The target is an Mth938-like domain-containing protein from Chromatiaceae. The site of interest is a helix and its neighboring strands and loops, where hydrophobic side chains lie among charged ones.

Target sequence: MKFSEILDPKALRIEAYDADHFRISGQVFAHAVLLLPPAEVQPWRSGPASTITGADLEPLFNARPQVILIGTGANHCMPPPSLMAAATERGIGIEWMRTGAACRTYNLLASEGRRVATGLLLEHD

The starting design is an 87-residue helical minibinder: NDSFEDEIREILREVREMSLDEFARSLEEMMKDPSFPDFDLEDFVDVAITQARVYFRDRRRRSGDKEVDEELREIIRRLRRLWRRLR

Predicted structure:
């Protein structure tokens, strides 16, 4: 199933999420995902939030969003200072939160027409 | 079920015309209301705080006012203290 781009002018919407899956704009993903503006979903990375690297954030930065959201799974993760500094250097706001909260925040921001880039770990990661 | 997001959206509908302090106070009063839905409060507060930061970061970028940054820190601190008491 192809998920690299959606041509429909409607924004992506996260319709459901649980420990094992996301449902995004009618499609189901059983892995961590990137949601990139305007409406692209890609596979992201494996492993817990504590292992996120600068390379993992590169697609998010390259999308040049107004804000980046990071969904850290079921537990809150302290954002690494070096990753926060990388975002500050680029003038891009980055917010770290549990995946459920990140999904809700994404839907709200996207519904306002904001350019949001998001990386979501599954809650069991 | 969108009642969580609908409630957040309702709170934020007027945020453009509120000061940050007015927004924080409105959220506090809503969360104290006995009829407030039985949401996961930790997630609700996280979403609300993050939305407020995004909105007021936009204002700060346009104004360049360092007092806005200090105001944001103080408001966020108050909201987090309220969240801890409501747990």
């Amino acid at each position: 199933m192809k998920f690299s781009e959606i041509l429909d002018p409607k924004a992506l919407r996260i319709e459901a999420y649980d420990a094992d899956h996301f449902r995004i704009s009618g499609q189901v993903f059983a892995h961590a995902v990137l949601l990139l503006p305007p409406a692209e979903v890609q596979p992201w990375r494996s492993g817990p939030a504590s292992t996120i690297t600068g390379a993992d954030l590169e697609p998010l930065f390259n999308a040049r969003p107004q804000v980046i959201l990071i969904g850290t799974g079921a537990n809150h993760c302290m954002p690494p200072p070096s990753l926060m500094a990388a975002a500050t250097e680029r003038g891009i706001g980055i917010e770290w939160m549990r995946t459920g909260a990140a999904c809700r925040t994404y839907n709200l921001l996207a519904s306002e027409g904001r350019r949001v880039a998001t990386g979501l770990l599954l809650e069991h990661d | 079920n969108d009642s969580f997001e609908d409630e957040i959206r309702e709170i934020l509908r007027e945020v453009r015309e509120m000061s940050l302090d007015e927004f924080a106070r409105s959220l506090e009063e809503m969360m104290k209301d006995p009829s407030f839905p039985d949401f996961d409060l930790e997630d609700f507060v996280d979403v609300a705080i993050t939305q407020a930061r995004v909105y007021f970061r936009d204002r700060r970028r346009r104004s360049g006012d360092k007092e806005v940054d200090e105001e944001l820190r103080e408001i966020i601190r108050r909201l987090r203290r309220l969240w801890r008491r409501l747990r």

In the starting model, the binder's first helix touches the target's Arg104 and Leu108. Its third helix runs across the target's Ala101, Thr105, Leu108 and Leu109, with salt bridges to Glu95, Arg98 and Arg114. All structures and binding outcomes here are computational estimates, and none has been measured. Each variant is built on the best design so far, called the parent, and compared with it. Mutations are always in the binder.

Does Val47Trp with Thr50Asn make predicted binding tighter, looser or the same? Looser. In the parent's third helix, Val47 rests on the target's Ala101, and Thr50 on its Glu95, Met97 and Thr105. The variant cannot be placed with confidence. Tryptophan may be too bulky, or asparagine may miss threonine's methyl group, but the two effects cannot be separated.

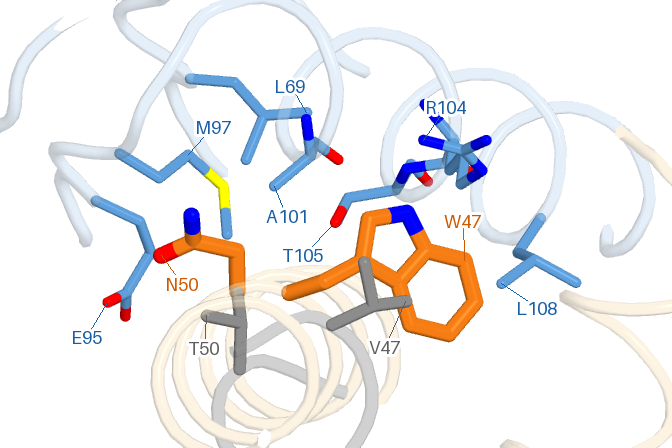
Val47Trp and Thr50Asn laid onto the parent's pose near the target's Met97, Ala101 and Thr105, with old side chains gray, new ones orange and target residues blue. Here and below, any dashes link polar atoms that lie close in one sampled model; the text follows the consensus of the predictions, so the two can differ.

Is the Arg9Ile and Val47Ser variant expected to enhance binding? No, predicted binding falls. Arg9, in the first helix, lies against the target's Leu108, while serine puts a small polar group where Val47 met the target's Ala101. Either change could cost packing, though the new pose is too uncertain to tell.

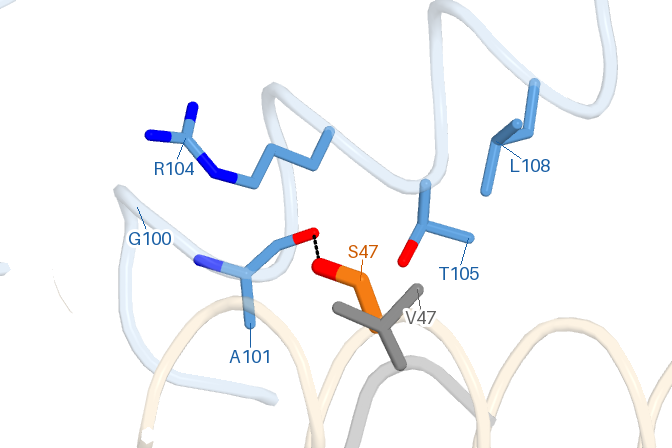
Val47Ser near the target's Ala101, Thr105 and Leu108.

Glu42Tyr with Val47Thr: keep or toss? Toss, as modelled binding worsens. Tyrosine cannot form the salt bridge that Glu42, in the third helix, makes with the target's Arg98. Threonine keeps valine's shape but brings a hydroxyl to a nonpolar contact. No reliable pose emerges.

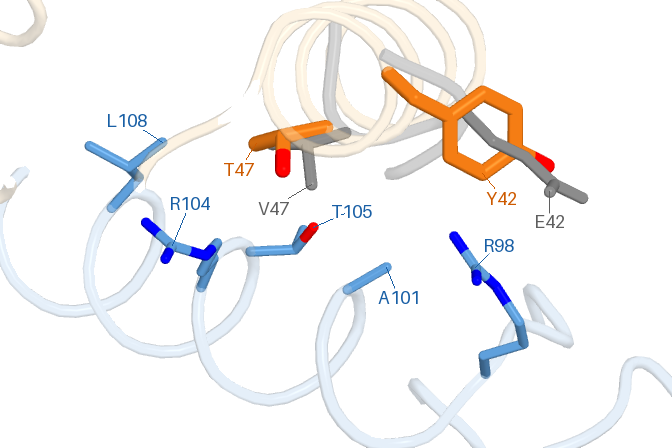
Val47Thr and Glu42Tyr with the target's Arg98, Ala101 and Thr105.

What is the verdict on Asp40Tyr? Binding is predicted to be looser. Asp40 sits in the loop before the third helix and only grazes the target's Arg98, yet replacing it leaves the binding arrangement uncertain. A negative charge near that arginine may matter more than the faint contact suggests.

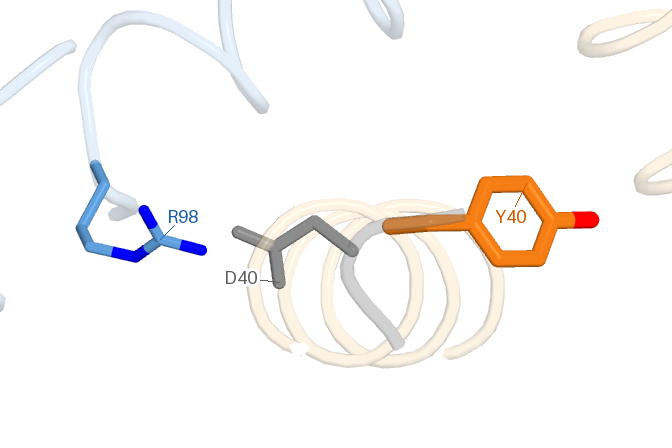
Asp40Tyr beside the target's Arg98.

Do Glu5Asp and Asp43Gly enhance binding? No, the prediction is weaker binding, without a dependable pose. Aspartate shortens the first-helix side chain that reached the target's Leu108. Glycine removes Asp43's salt bridge to the target's Arg98 and may also loosen the third helix.

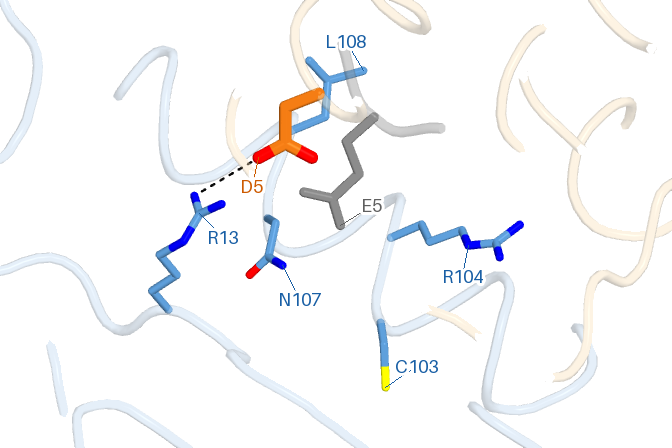
Glu5Asp near the target's Arg104, Asn107 and Leu108.

Should we keep or toss Trp83Phe? Either would do, since computed binding is about the same, and the parent stays. Neither ring at this fourth-helix position makes steady contact with the target. The pose does shift: the binder's Phe36 and Phe39 settle against the target's Arg104, while Phe4, Glu42 and Arg57 lose packing. Those changes may roughly cancel.

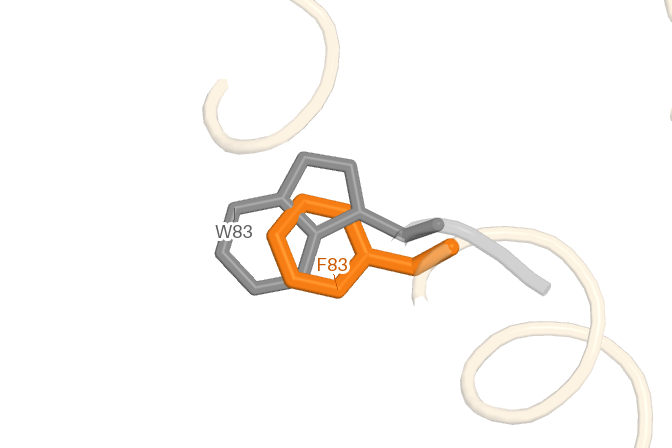
Trp83Phe, with no target residue close enough to draw.

Tighter, looser or the same with Asp46Ile and Thr50Tyr? Looser, by prediction. In the third helix, Asp46 just brushes the target's Met97 and Ala101, and Thr50 already packs against its Glu95, Met97 and Thr105. The larger replacements may crowd this surface, but there is no trustworthy pose to confirm it.

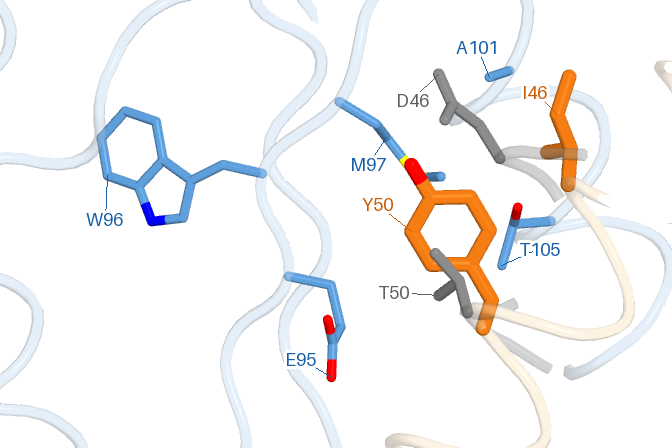
Thr50Tyr and Asp46Ile laid onto the parent's pose near the target's Glu95, Met97 and Ala101.

Does the Val54Asn and Asp58Asn variant bind better? No, it is expected to bind less well, and its placement is unresolved. Further along the third helix, Val54 packs against the target's Leu109 and Arg114, and Asp58 pairs with that arginine. The asparagines remove both a hydrophobic surface and a complementary charge, and either loss could matter.

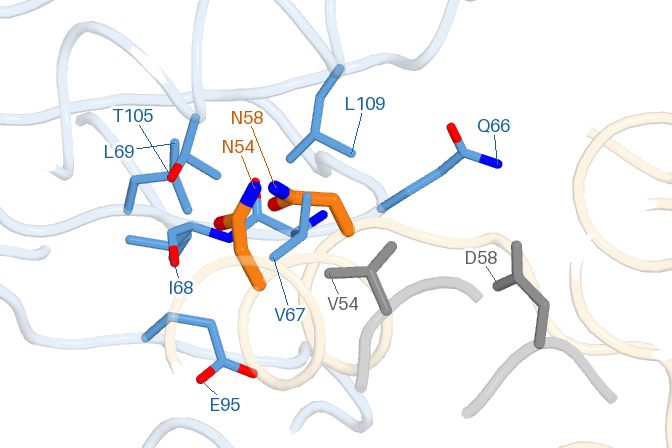
Val54Asn and Asp58Asn laid onto the parent's pose near the target's Val67, Leu69 and Leu109.

Gln51Leu: keep or toss? Keep, because predicted binding improves greatly. Gln51, in the middle of the third helix, holds a polar amide against the target's Leu108 and Leu109. Leucine touches the same pair with a wholly nonpolar side chain, which probably suits them better and avoids burying a polar group.

The pose shifts as well. The binder's Met30 gains a backbone hydrogen bond to the target's Arg104, and Ser35 meets the target's strand at Ala16 and Tyr17, while Glu42 leaves the target's Arg98. This variant becomes the parent.

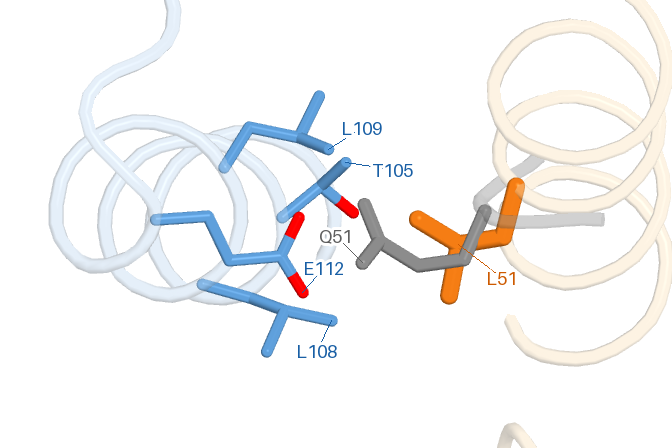
Gln51Leu with the target's Thr105, Leu108, Leu109 and Glu112.

What is the verdict on Glu22Arg with Phe23Leu? Much tighter, in the prediction. Neither second-helix residue had a steady target contact before, and Leu23 still has none. Arg22, however, forms a salt bridge with the target's Glu112, despite also coming near the positive Arg114.

Elsewhere, the binder's Asp38 pairs with the target's Arg98 and Thr50 hydrogen bonds to its Glu95, while Ser35 and Pro37 lose contacts around the target's Tyr17. The charge reversal is a tempting explanation, but Leu23 could contribute through the binder's own packing. Both mutations are carried forward.

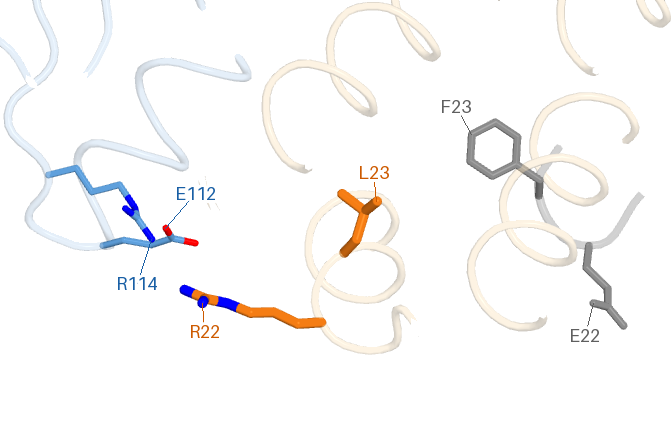
Glu22Arg and Phe23Leu, with the old binder laid onto the new pose, near the target's Glu112 and Arg114.

Do Met30Tyr and Arg57Ser enhance binding? No, they sharply reduce modelled binding. In the second helix, Tyr30 keeps methionine's contacts with the target's Arg104 and also reaches Ala101. In the third, serine, like Arg57, only skims the target's Gln66. But the binder's Phe39 loses the target's Ala101, the Asp38 salt bridge breaks, and so does the Thr50 hydrogen bond. Tyrosine may displace Phe39, though shortening Arg57 could also be responsible.

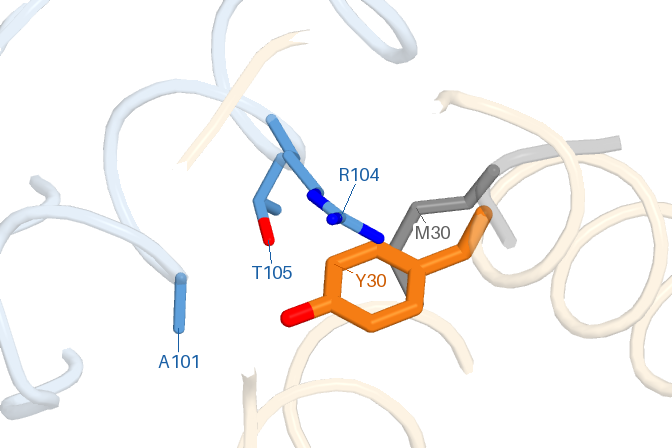
Met30Tyr near the target's Ala101, Arg104 and Thr105.

Trp83Phe together with Arg87Gln: keep or toss? Keep, as computed binding improves. Neither position, in the fourth helix and at the chain's end, touches the target steadily before or after. The binder's Phe36 gains packing on the target's Glu15, and Arg57 hydrogen bonds to the backbone of its Gln66. The contacts do not explain how such distant mutations act, and Trp83Phe alone was neutral in an earlier parent. The pair joins the parent.

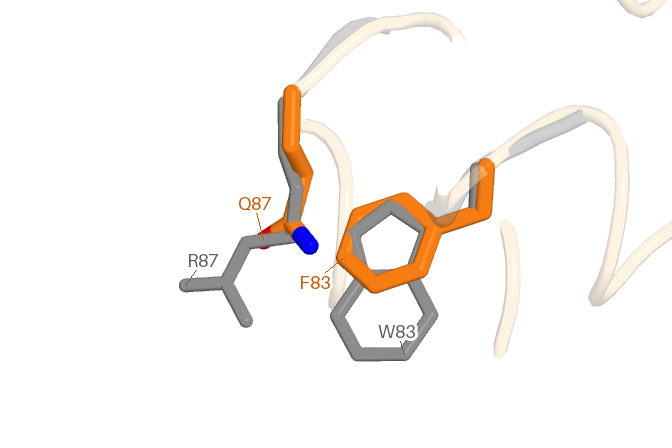
Trp83Phe and Arg87Gln, with no target residue close enough to draw.

Tighter, looser or the same with Leu20Phe and Phe36Gly? The model says looser. Position 20 lies in a loop and stays off the target. Phe36, in the loop between the second and third helices, packs against the target's Ile14 through Tyr17, Cys103 and Arg104. Glycine retains only a glancing contact with Arg104. Losing the ring is the likeliest cause, although it was not tested alone.

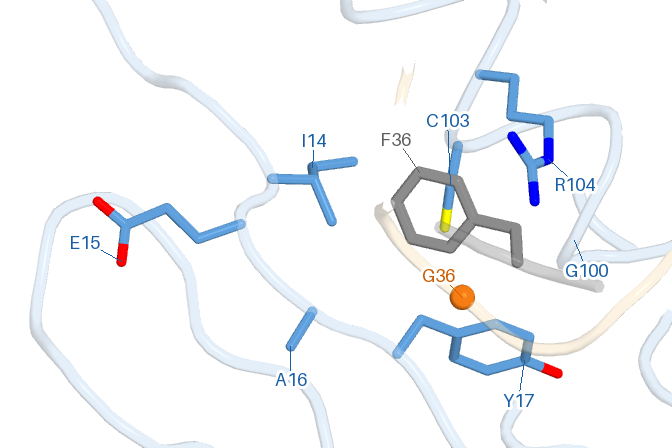
Phe36Gly with the target's Ile14, Ala16, Tyr17, Cys103 and Arg104.

Does the Asp38Glu and Glu71Gln variant enhance binding? No, it lowers predicted binding. Asp38, in the same loop as Phe36, forms a salt bridge with the target's Arg98, whereas Glu38 finds no steady partner. Position 71, in the fourth helix, makes no steady contact either way. This suggests that side-chain length matters along with charge, though Glu71Gln may play a part.

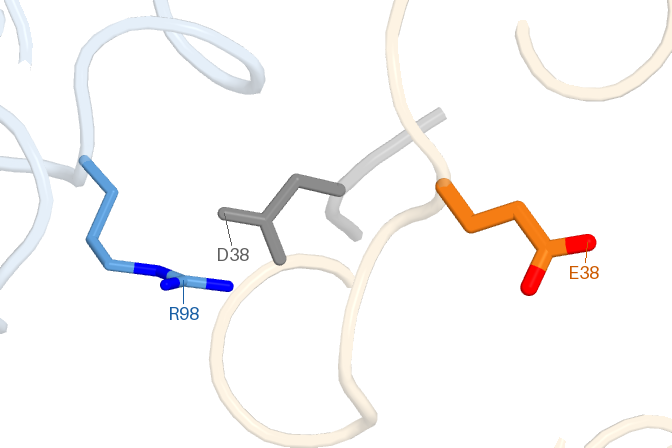
Asp38Glu beside the target's Arg98.

Is Phe36Tyr with Val54Glu one to keep or toss? Toss, since expected binding worsens. Tyr36 adds a hydrogen bond to the backbone of the target's Ile14 but keeps packing only with Tyr17 and Arg104. Glu54 puts a charge against the target's hydrophobic Val67 and Leu109 and loses valine's contact with Arg114. Both changes plausibly bring too much polarity to nonpolar contacts.

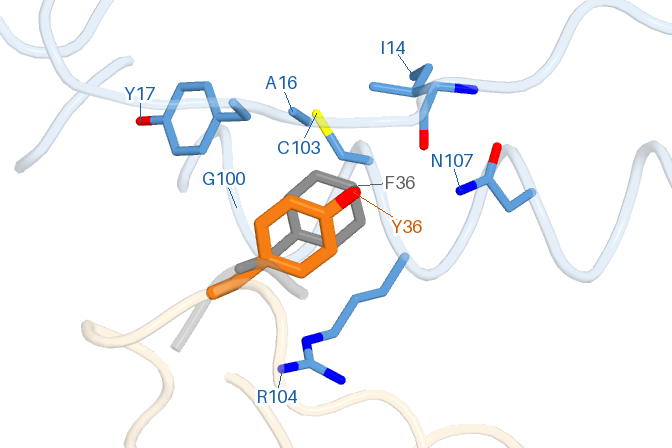
Phe36Tyr with the target's Ile14, Tyr17, Cys103 and Arg104.

What is the verdict on Phe39Val with Val47Ile? Looser, as computed. The loop residue Phe39 spans the target's Ala101 and Arg104, but valine reaches only Arg104. Ile47 still packs on Ala101, while the binder's Phe36 loses the target's Glu15 and Arg57 loses its hydrogen bond. The smaller residue at 39 may leave a gap, or the larger one at 47 may nudge the fit.

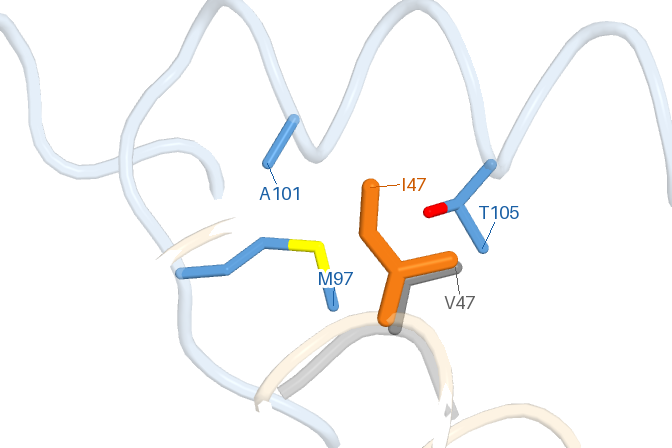
Val47Ile near the target's Met97, Ala101 and Thr105.

Do Ser26Leu and Val47Ile enhance binding? No, predicted binding drops. Ser26, in the second helix, lightly touches the target's Leu108 and Glu112, while leucine packs against Leu108. Ile47 reaches the target's Arg104 as well as Ala101. Yet the binder's Phe39 loses Ala101, and Phe36 loses both its packing on the target's Glu15 and its backbone hydrogen bond to Arg104. The added bulk may be pushing the loop out of place.

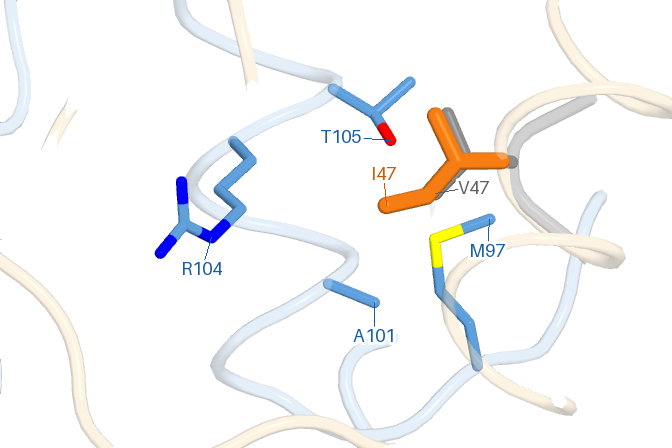
Val47Ile near the target's Met97, Ala101, Arg104 and Thr105.

The best design overall carries Glu22Arg, Phe23Leu, Gln51Leu, Trp83Phe and Arg87Gln. It is predicted to bind far better than the start, with a confidently modelled interface.

Final sequence: NDSFEDEIREILREVREMSLDRLARSLEEMMKDPSFPDFDLEDFVDVAITLARVYFRDRRRRSGDKEVDEELREIIRRLRRLFRRLQ

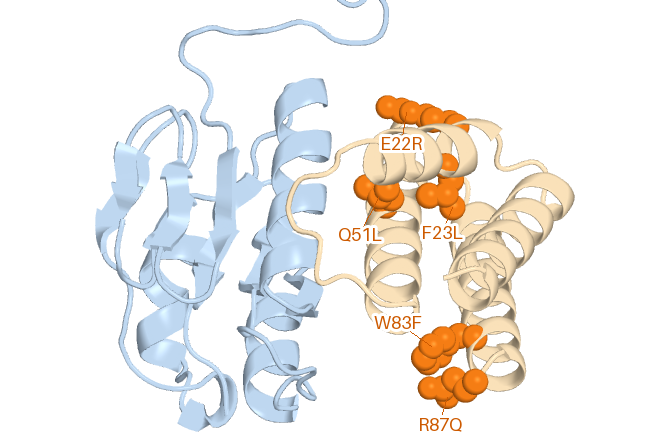
The final complex, with the target pale blue, the binder pale orange and side chains that differ from the start as orange spheres.

For this target, the predictions favor a hydrophobic center on the binder's third helix. The clearest case is Leu51 against the target's Leu108 and Leu109, flanked by compact Val47, Thr50 and Val54. Every variant that changed one of those three fared worse, though always with a second mutation. The preceding loop appears to need phenylalanines at 36 and 39, on the target's Tyr17 strand and around its Ala101 and Arg104.

Around that center, the predictions favor matched charges: the binder's Asp38, Asp40 and Asp43 for the target's Arg98, Arg22 for its Glu112, Arg53 for its Glu95, and Asp58 for its Arg114. They argue against burying polar groups in the center, removing or lengthening the acids near Arg98, and adding bulk near the target's Ala101, where a new contact can come at the expense of existing ones.